Tuning a nanobody against replication factor A protein 3

The starting design was a 121-residue nanobody modelled against replication factor A protein 3 from Ditylum brightwellii. All structures and binding effects here were predicted, not measured.

Target sequence: MSQQQEDGEYPRLNSKMIQTDHSHIGSIISVIGSVVSNDGSVVTLRCADGGNARIAVDPSFDTQAGSVVEIVGLLESDRSVQHFVTREIGSDFDMEVYNSMLVDVHHNPKFAEYF

Starting nanobody: QVQLVESGGGLVQAGGSLRLSCAASGFTFNIRATHWYRQAPGKEREWVAAIDSRTGSTHYADSVKGRFTISRDNAKNTVYLQMNSLKPEDTAVYYCNVRRLPGPLRQAKYWGQGTQVTVSA

Here is the predicted structure of the unmutated complex.
């Protein structure tokens, strides 16, 4: 019997990919977006494609609404993302260019390593 | 280390059924999801189904919905793929893929060696 452990960079997803791509359920992912709201347990993140993602957070999450961040977390079967890490990106980040790159990488994953 | 053993493949006529098993052993705690993939000769690997270990929620590719059922037996650390109404297009090597979270920011993905399913017309 053989098995192969596969480690690598986290897949980078926009909101449509989070909602529709079943292959990432149960995997750690990366999503970049702007914080829309935080109700104490769920952060709404506006992703690079203009759609929203639900980020499950604990009360220590303190990133301000309007901040552009990268969230690294676990994609759950209900399509929420369990928060692990926040990295500040900055408001001058070009979401449209980033999303165009994500769409290209989704079709041809070899390009992911060049960005 | 996690070891995965797929079994249950074989030759079956169209319209028939098979049940595939993916038995996990070793360090099996913190498994979050099990996925089935398949790969036909000369084609890219295709995602088939998934089960979430925490919630039991199941998900299927459109091409298999209504014909395949994924399930889990927690006592045996085994995930099953019940395949009904099989078609020649289902012919492939089927692989299970286990997603485990051993610690913060750490994930591990384990593949089995695969089991052949051949569906004759």
């Amino acid at each position: 019997m053989s098995q192969q452990q596969e480690d690598g960079e986290y897949p980078r997803l926009n909101s449509k990919m989070i909602q529709t791509d079943h292959s990432h359920i149960g995997s750690i992912i990366s999503v970049i977006g702007s914080v829309v709201s935080n109700d104490g347990s769920v952060v709404t993140l506006r992703c690079a494609d203009g759609g929203n993602a639900r980020i499950a957070v604990d009360p220590s999450f303190d990133t301000q609404a309007g901040s552009v961040v990268e969230i690294v977390g676990l994609l759950e079967s209900d399509r929420s993302v369990q928060h692990f890490v926040t990295r500040e990106i900055g408001s001058d980040f070009d979401m449209e260019v980033y999303n165009s790159m994500l769409v290209d990488v989704h079709h041809n994953p070899k390009f992911a390593e060049y960005f | 280390q996690v070891q995965l053993v797929e079994s249950g493949g074989g030759l079956v006529q169209a319209g028939g059924s098979l049940r595939l098993s993916c038995a996990a052993s070793g360090f099996t705690f913190n498994i979050r999801a099990t996925h089935w993939y398949r790969q036909a000769p000369g084609k890219e690997r295709e995602w088939v189904a998934a089960i979430d270990s925490r919630t039991g929620s199941t998900h299927y590719a459109d091409s298999v919905k209504g014909r395949f059922t994924i399930s889990r037996d927690n006592a045996k650390n085994t995930v099953y793929l019940q395949m009904n109404s099989l078609k020649p297009e289902d012919t492939a090597v089927y692989y299970c893929n286990v997603r485990r979270l051993p610690g913060p920011l750490r994930q591990a993905k384990y593949w089995g060696q695969g089991t052949q399913v051949t569906v004759s017309a």

Numbering runs sequentially along each chain, not by an antibody scheme. The nanobody's His35, Trp47, His59 and Arg99 gathered around target residues 22–27, while Arg32 and Arg54 formed salt bridges with target Glu76. CDR3 covered the target's hydrophobic Ile28, Leu74, Phe84 and Val85, then ran alongside its N-terminal tail.

1. Asp52Ser and Ser57Gly changed CDR2. Asp52 had hydrogen-bonded to target Ser77 close to Glu76, while Ser57 only grazed Ser77. The design ranked better and became the running best. Neither new residue made much contact, but binder His59 gained hydrogen bonds to target Ser77, and binder Leu101 reached target Phe84. Removing a negative charge beside a glutamate plausibly helped, though the two changes were not separated.

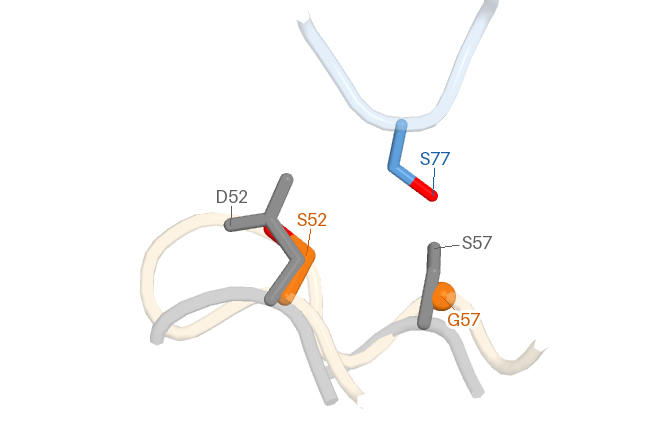
Asp52Ser and Ser57Gly beside target Ser77, with old side chains gray, new ones orange and target residues blue. The close-ups each come from a single predicted structure, whose polar contacts are dashed; the text goes by what most predictions agree on, which may be fewer bonds.

2. Arg106Lys and Gln107Glu altered CDR3, where Arg106 had a salt bridge with target Glu6 and Gln107 bonded to the backbone of target Ile28. Binding was predicted to weaken greatly. Lys106 lost the bridge, while Glu107 kept the backbone bond and added one to target Ser27. Partly burying a new charge may have been costly.

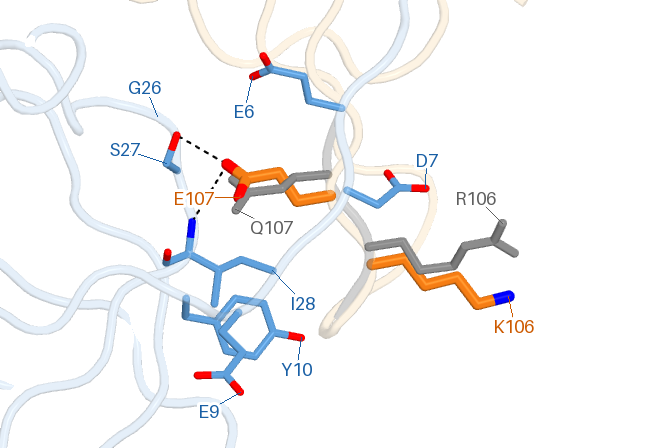
Gln107Glu and Arg106Lys near target Glu6, Tyr10, Ser27 and Ile28.

3. Gly57Ser restored the serine near target Ser77, and Lys109Thr replaced a CDR3 residue paired backbone to backbone with target Gln5. This ranked worse than the running best. Thr109 paired with target Glu6 instead, and binder His59 lost its bonds to target Ser77, suggesting that glycine had helped CDR2 settle.

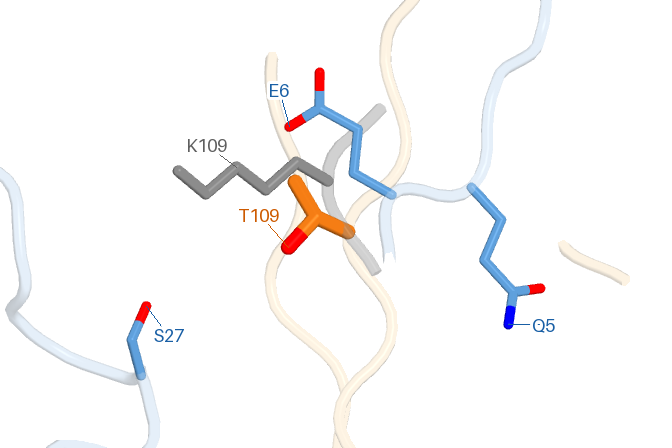
Lys109Thr with target Gln5, Glu6 and Ser27.

4. Ser52Gly removed a side chain skimming target Ser77, and Leu105Phe enlarged a CDR3 residue resting on target Phe84 and Val85. The pair was predicted to weaken binding. Phe105 kept leucine's contacts, including a backbone bond to target Tyr10, so the cost may have come from hydrogen bonds lost at binder His59 and Lys109.

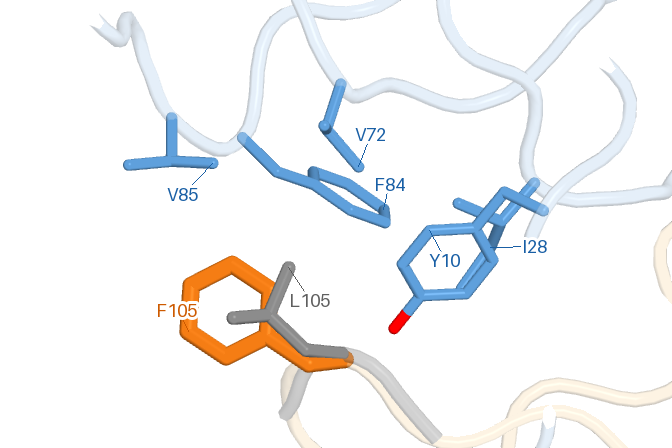
Leu105Phe among target Tyr10, Phe84 and Val85.

5. Gly57Tyr, near target Ser77, came with Arg99Phe and Leu101Val in CDR3. Arg99 had hydrogen-bonded to target Ser23 and Ser27, and Leu101 had touched target Ile28, Leu74 and Phe84. The result ranked far worse, and no reliable binding pose emerged. Phenylalanine's inability to supply those hydrogen bonds was one possible cause.

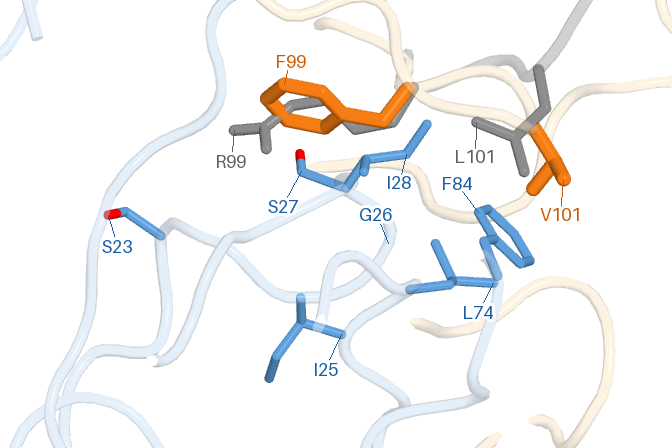
Arg99Phe and Leu101Val laid onto the earlier pose, near target Ser23, Ser27 and Ile28.

6. His35Leu in CDR1 joined Gln107Met and Tyr110Gln in CDR3. His35 and Gln107 had bonded to the target backbone at Ile25 and Ile28 respectively, and Tyr110 had leaned on target Gln4. Predicted binding weakened sharply. The nanobody could not be placed with confidence, perhaps because two polar anchors had become hydrophobic.

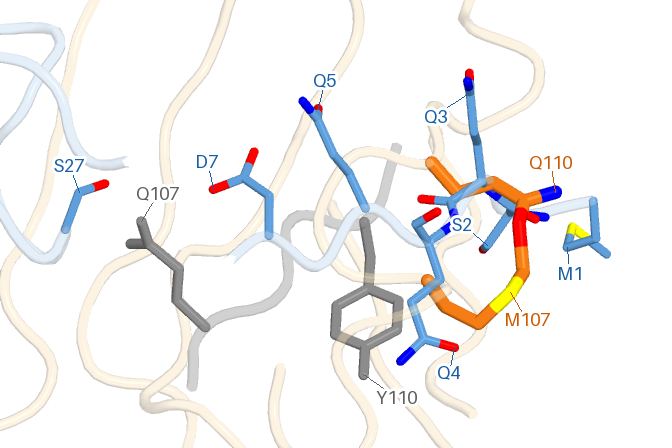
Gln107Met and Tyr110Gln overlaid on the earlier pose, beside target Gln4, Gln5 and Ser27.

7. His59Leu was paired with Lys109Arg. In CDR2, His59 had touched target His22 and Ile25 and bonded to Ser77, while Lys109 held target Gln5 through its backbone. This design ranked far worse, with an uncertain pose. Since arginine can still make backbone bonds, losing the histidine seemed the likelier problem.

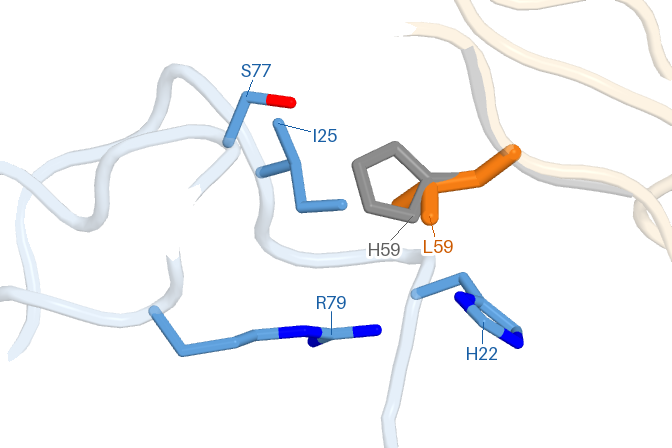
His59Leu placed on the earlier pose, among target His22, Ile25 and Ser77.

8. Arg54Lys in CDR2, Arg106Tyr and Tyr110Leu replaced the partners of target Glu76, Glu6 and Gln4 respectively. The ranking stayed about the same, and the changes were not kept. Lys54 preserved its salt bridge, Tyr106 made none, and Leu110 shifted to target Gln3. The bridge to target Glu6 therefore looked dispensable, casting more suspicion on Gln107Glu in design 2.

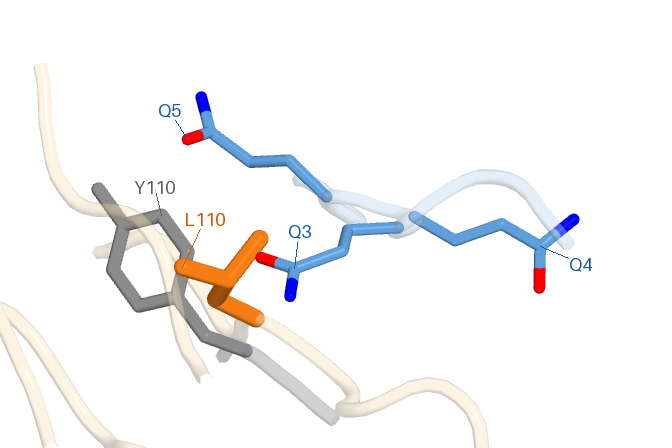
Tyr110Leu alongside target Gln3, Gln4 and Gln5.

9. Ser52Asn enlarged the residue bordering target Ser77, while Leu105Val shortened the one against target Phe84 and Val85. A large weakening of binding was predicted. Valine may have reached that patch poorly, but there was no dependable pose to check.

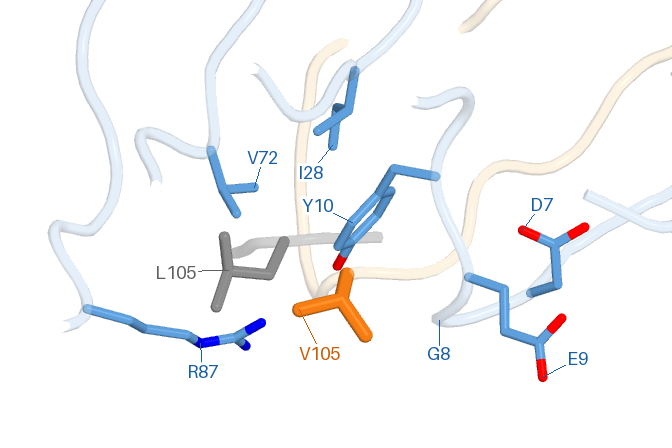
Leu105Val superimposed on the earlier pose, near target Tyr10, Ile28 and Val72.

10. His35Gln, Thr55Asn and Leu105Trp touched all three CDRs. His35 had lain against target Ser23 and Ile25, Thr55 had brushed Ser77, and Leu105 had covered Phe84 and Val85. The combination ranked far worse. Without a trustworthy pose, contacts could not show which change was responsible.

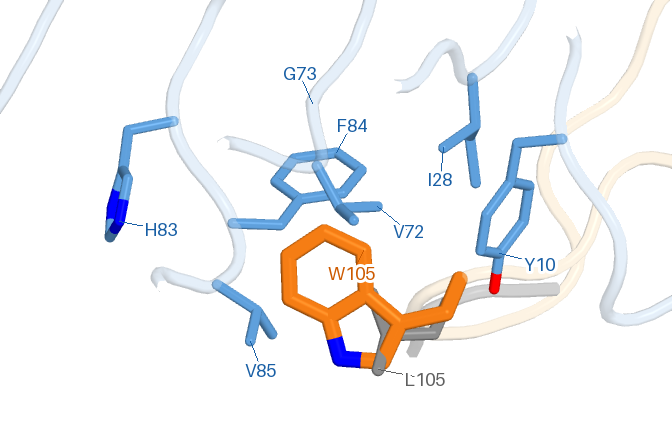
Leu105Trp laid onto the earlier pose, by target Tyr10, Phe84 and Val85.

11. Arg32His in CDR1 accompanied Tyr110Asp. Arg32 had met target Gly26, Leu74 and Glu76, and Tyr110 had met target Gln4. Binding was predicted to be much weaker, and no convincing pose formed. Removing a positive charge and adding a negative one may have suited this acidic surface badly.

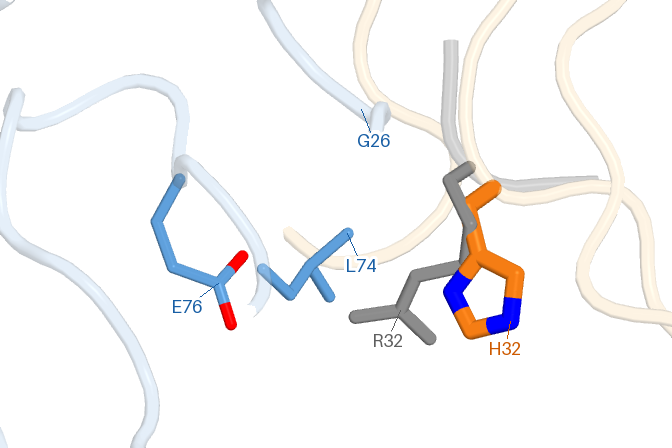
Arg32His with target Gly26, Leu74 and Glu76.

12. Thr55Asp, Arg99Lys and Pro104Ile came next. Thr55 had scarcely reached target Ser77, Arg99 had bonded to target Ser23 and Ser27, and Pro104 in CDR3 had no stable contact. This ranked better, so all three were carried forward. Lys99 kept both bonds and also rested against target Ser27, while binder Ala33 gained contact with target Ile25. Asp55 and Ile104 added no contacts, so a closer fit around this target loop was a plausible explanation.

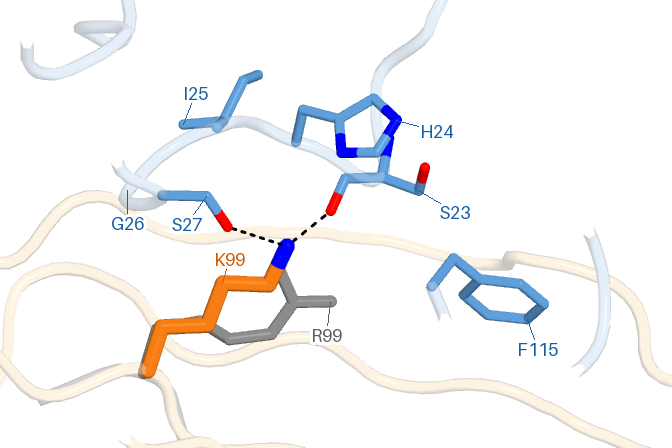
Arg99Lys beside target Ser23, Gly26 and Ser27.

13. Gly57Ala added a methyl near target Ser77, and Tyr110Phe removed a hydroxyl from the ring on target Gln4. Against the new running best, the design ranked far worse. Phe110 moved to target Gln5, binder Ala33 left target Ile25, and binder His59 lost its bonds to target Ser77. That echoed design 3, again hinting that a side chain at binder position 57 disturbed CDR2.

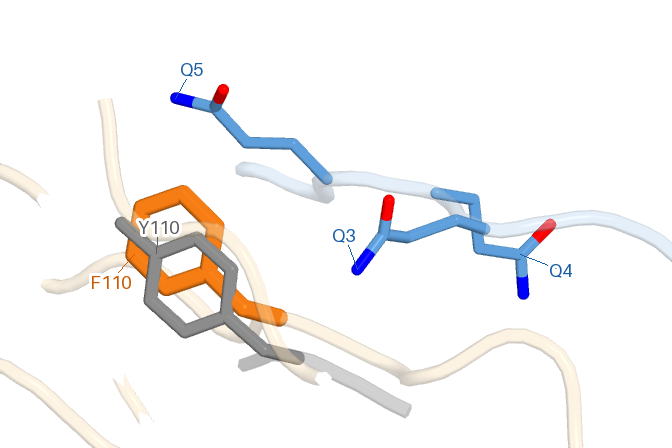
Tyr110Phe next to target Gln3, Gln4 and Gln5.

14. Phe29Ser changed a CDR1 residue with no lasting target contact, and Lys109Asp changed one now only grazing target Gln4, Gln5 and Ser27. Predicted binding was essentially unchanged, and the running best stood. Ser29 stayed out of the interface, while Asp109 sat near target Glu6, where the flexible tail perhaps eased the repulsion.

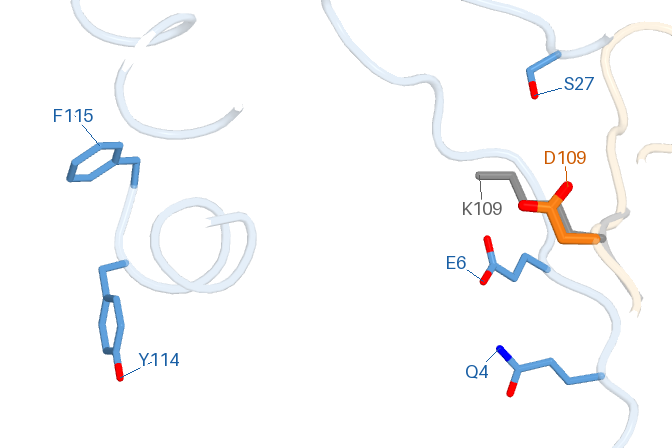
Lys109Asp near target Gln4, Glu6 and Ser27.

15. Pro102Leu and Ile104Trp replaced two CDR3 residues that lacked consistent target contacts. Together they were predicted to strengthen binding, and both were kept. Trp104 settled on target Phe84 and Val85, while Leu102 remained unengaged. The added hydrophobic burial probably outweighed the loss of binder Arg32's contacts with target Leu74 and Glu76, and of binder Lys99's bond to target Ser27.

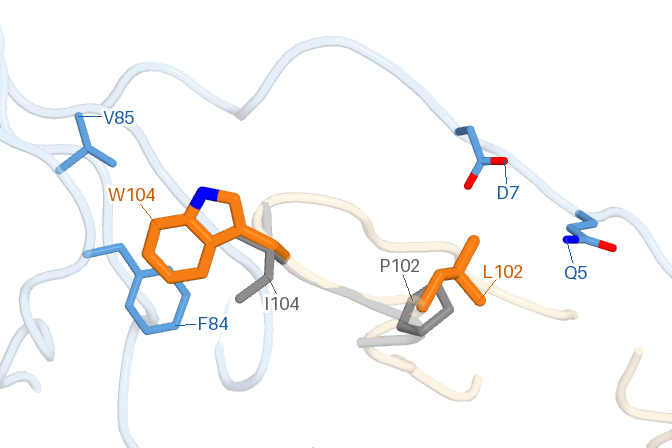
Ile104Trp and Pro102Leu with target Gln5, Asp7, Phe84 and Val85.

16. Ser52Glu, Leu105Trp and Tyr110Leu were combined. Ser52 and Tyr110 had lightly touched target Ser77 and Gln4 respectively, and Leu105 had shared target Phe84 and Val85 with binder Trp104. The design ranked far worse. Glu52 bonded to target Ser77 but put negative charge back beside Glu76. Trp105 held the patch while Trp104 lost target Phe84, and Leu110 spread along the target's tail. Repulsion and crowding were both likely costs.

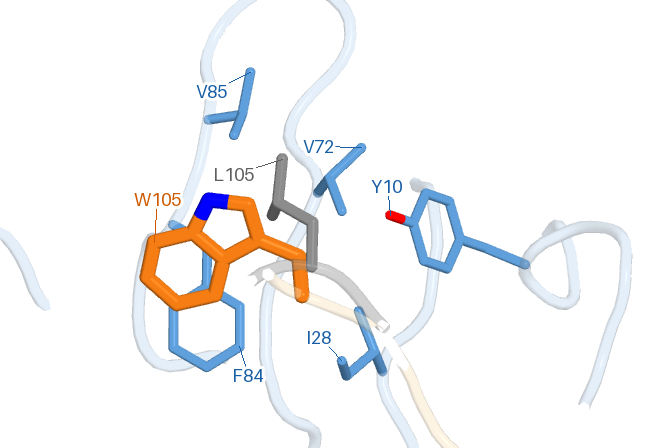
Leu105Trp among target Tyr10, Ile28, Phe84 and Val85.

Design 15 was the best overall. It carried Asp52Ser, Thr55Asp, Ser57Gly, Arg99Lys, Pro102Leu and Pro104Trp, and ranked far better than the start, with moderate confidence in its predicted interface.

Final nanobody: QVQLVESGGGLVQAGGSLRLSCAASGFTFNIRATHWYRQAPGKEREWVAAISSRDGGTHYADSVKGRFTISRDNAKNTVYLQMNSLKPEDTAVYYCNVKRLLGWLRQAKYWGQGTQVTVSA

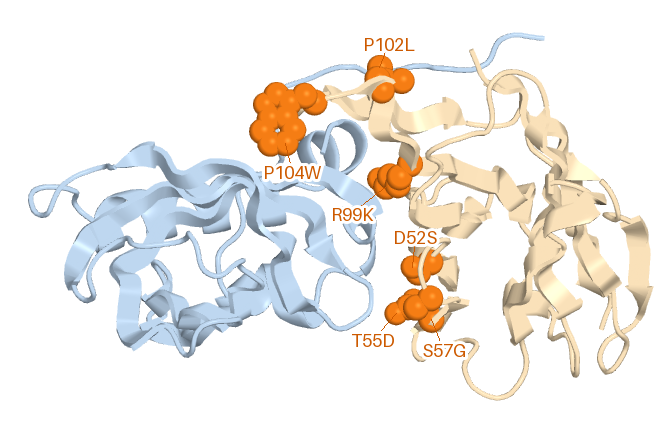
The final complex, with the target pale blue, the binder pale orange and side chains that differ from the start as orange spheres.

Every design bundled changes, so preferences at single positions remain inferences. The predictions favored hydrophobic cover for target Phe84 and Val85 from binder Trp104 and Leu105, with Leu101 on target Ile28 and Trp47 on target His22 and Ser23. They also favored polar side chains that bond to the target backbone: binder His35 to Ile25, His59 to Ser77, Lys99 to Ser23 and Gln107 to Ile28. Near target Glu76, the preferred CDR2 had a positive residue at 54, serine at 52 and glycine at 57.

On the binder, the predictions argued against an acid at 52, hydrophobic replacements for the polar anchors, and either valine or an aromatic at 105. Extra contacts with the target's N-terminal tail were no reliable sign of stronger predicted binding.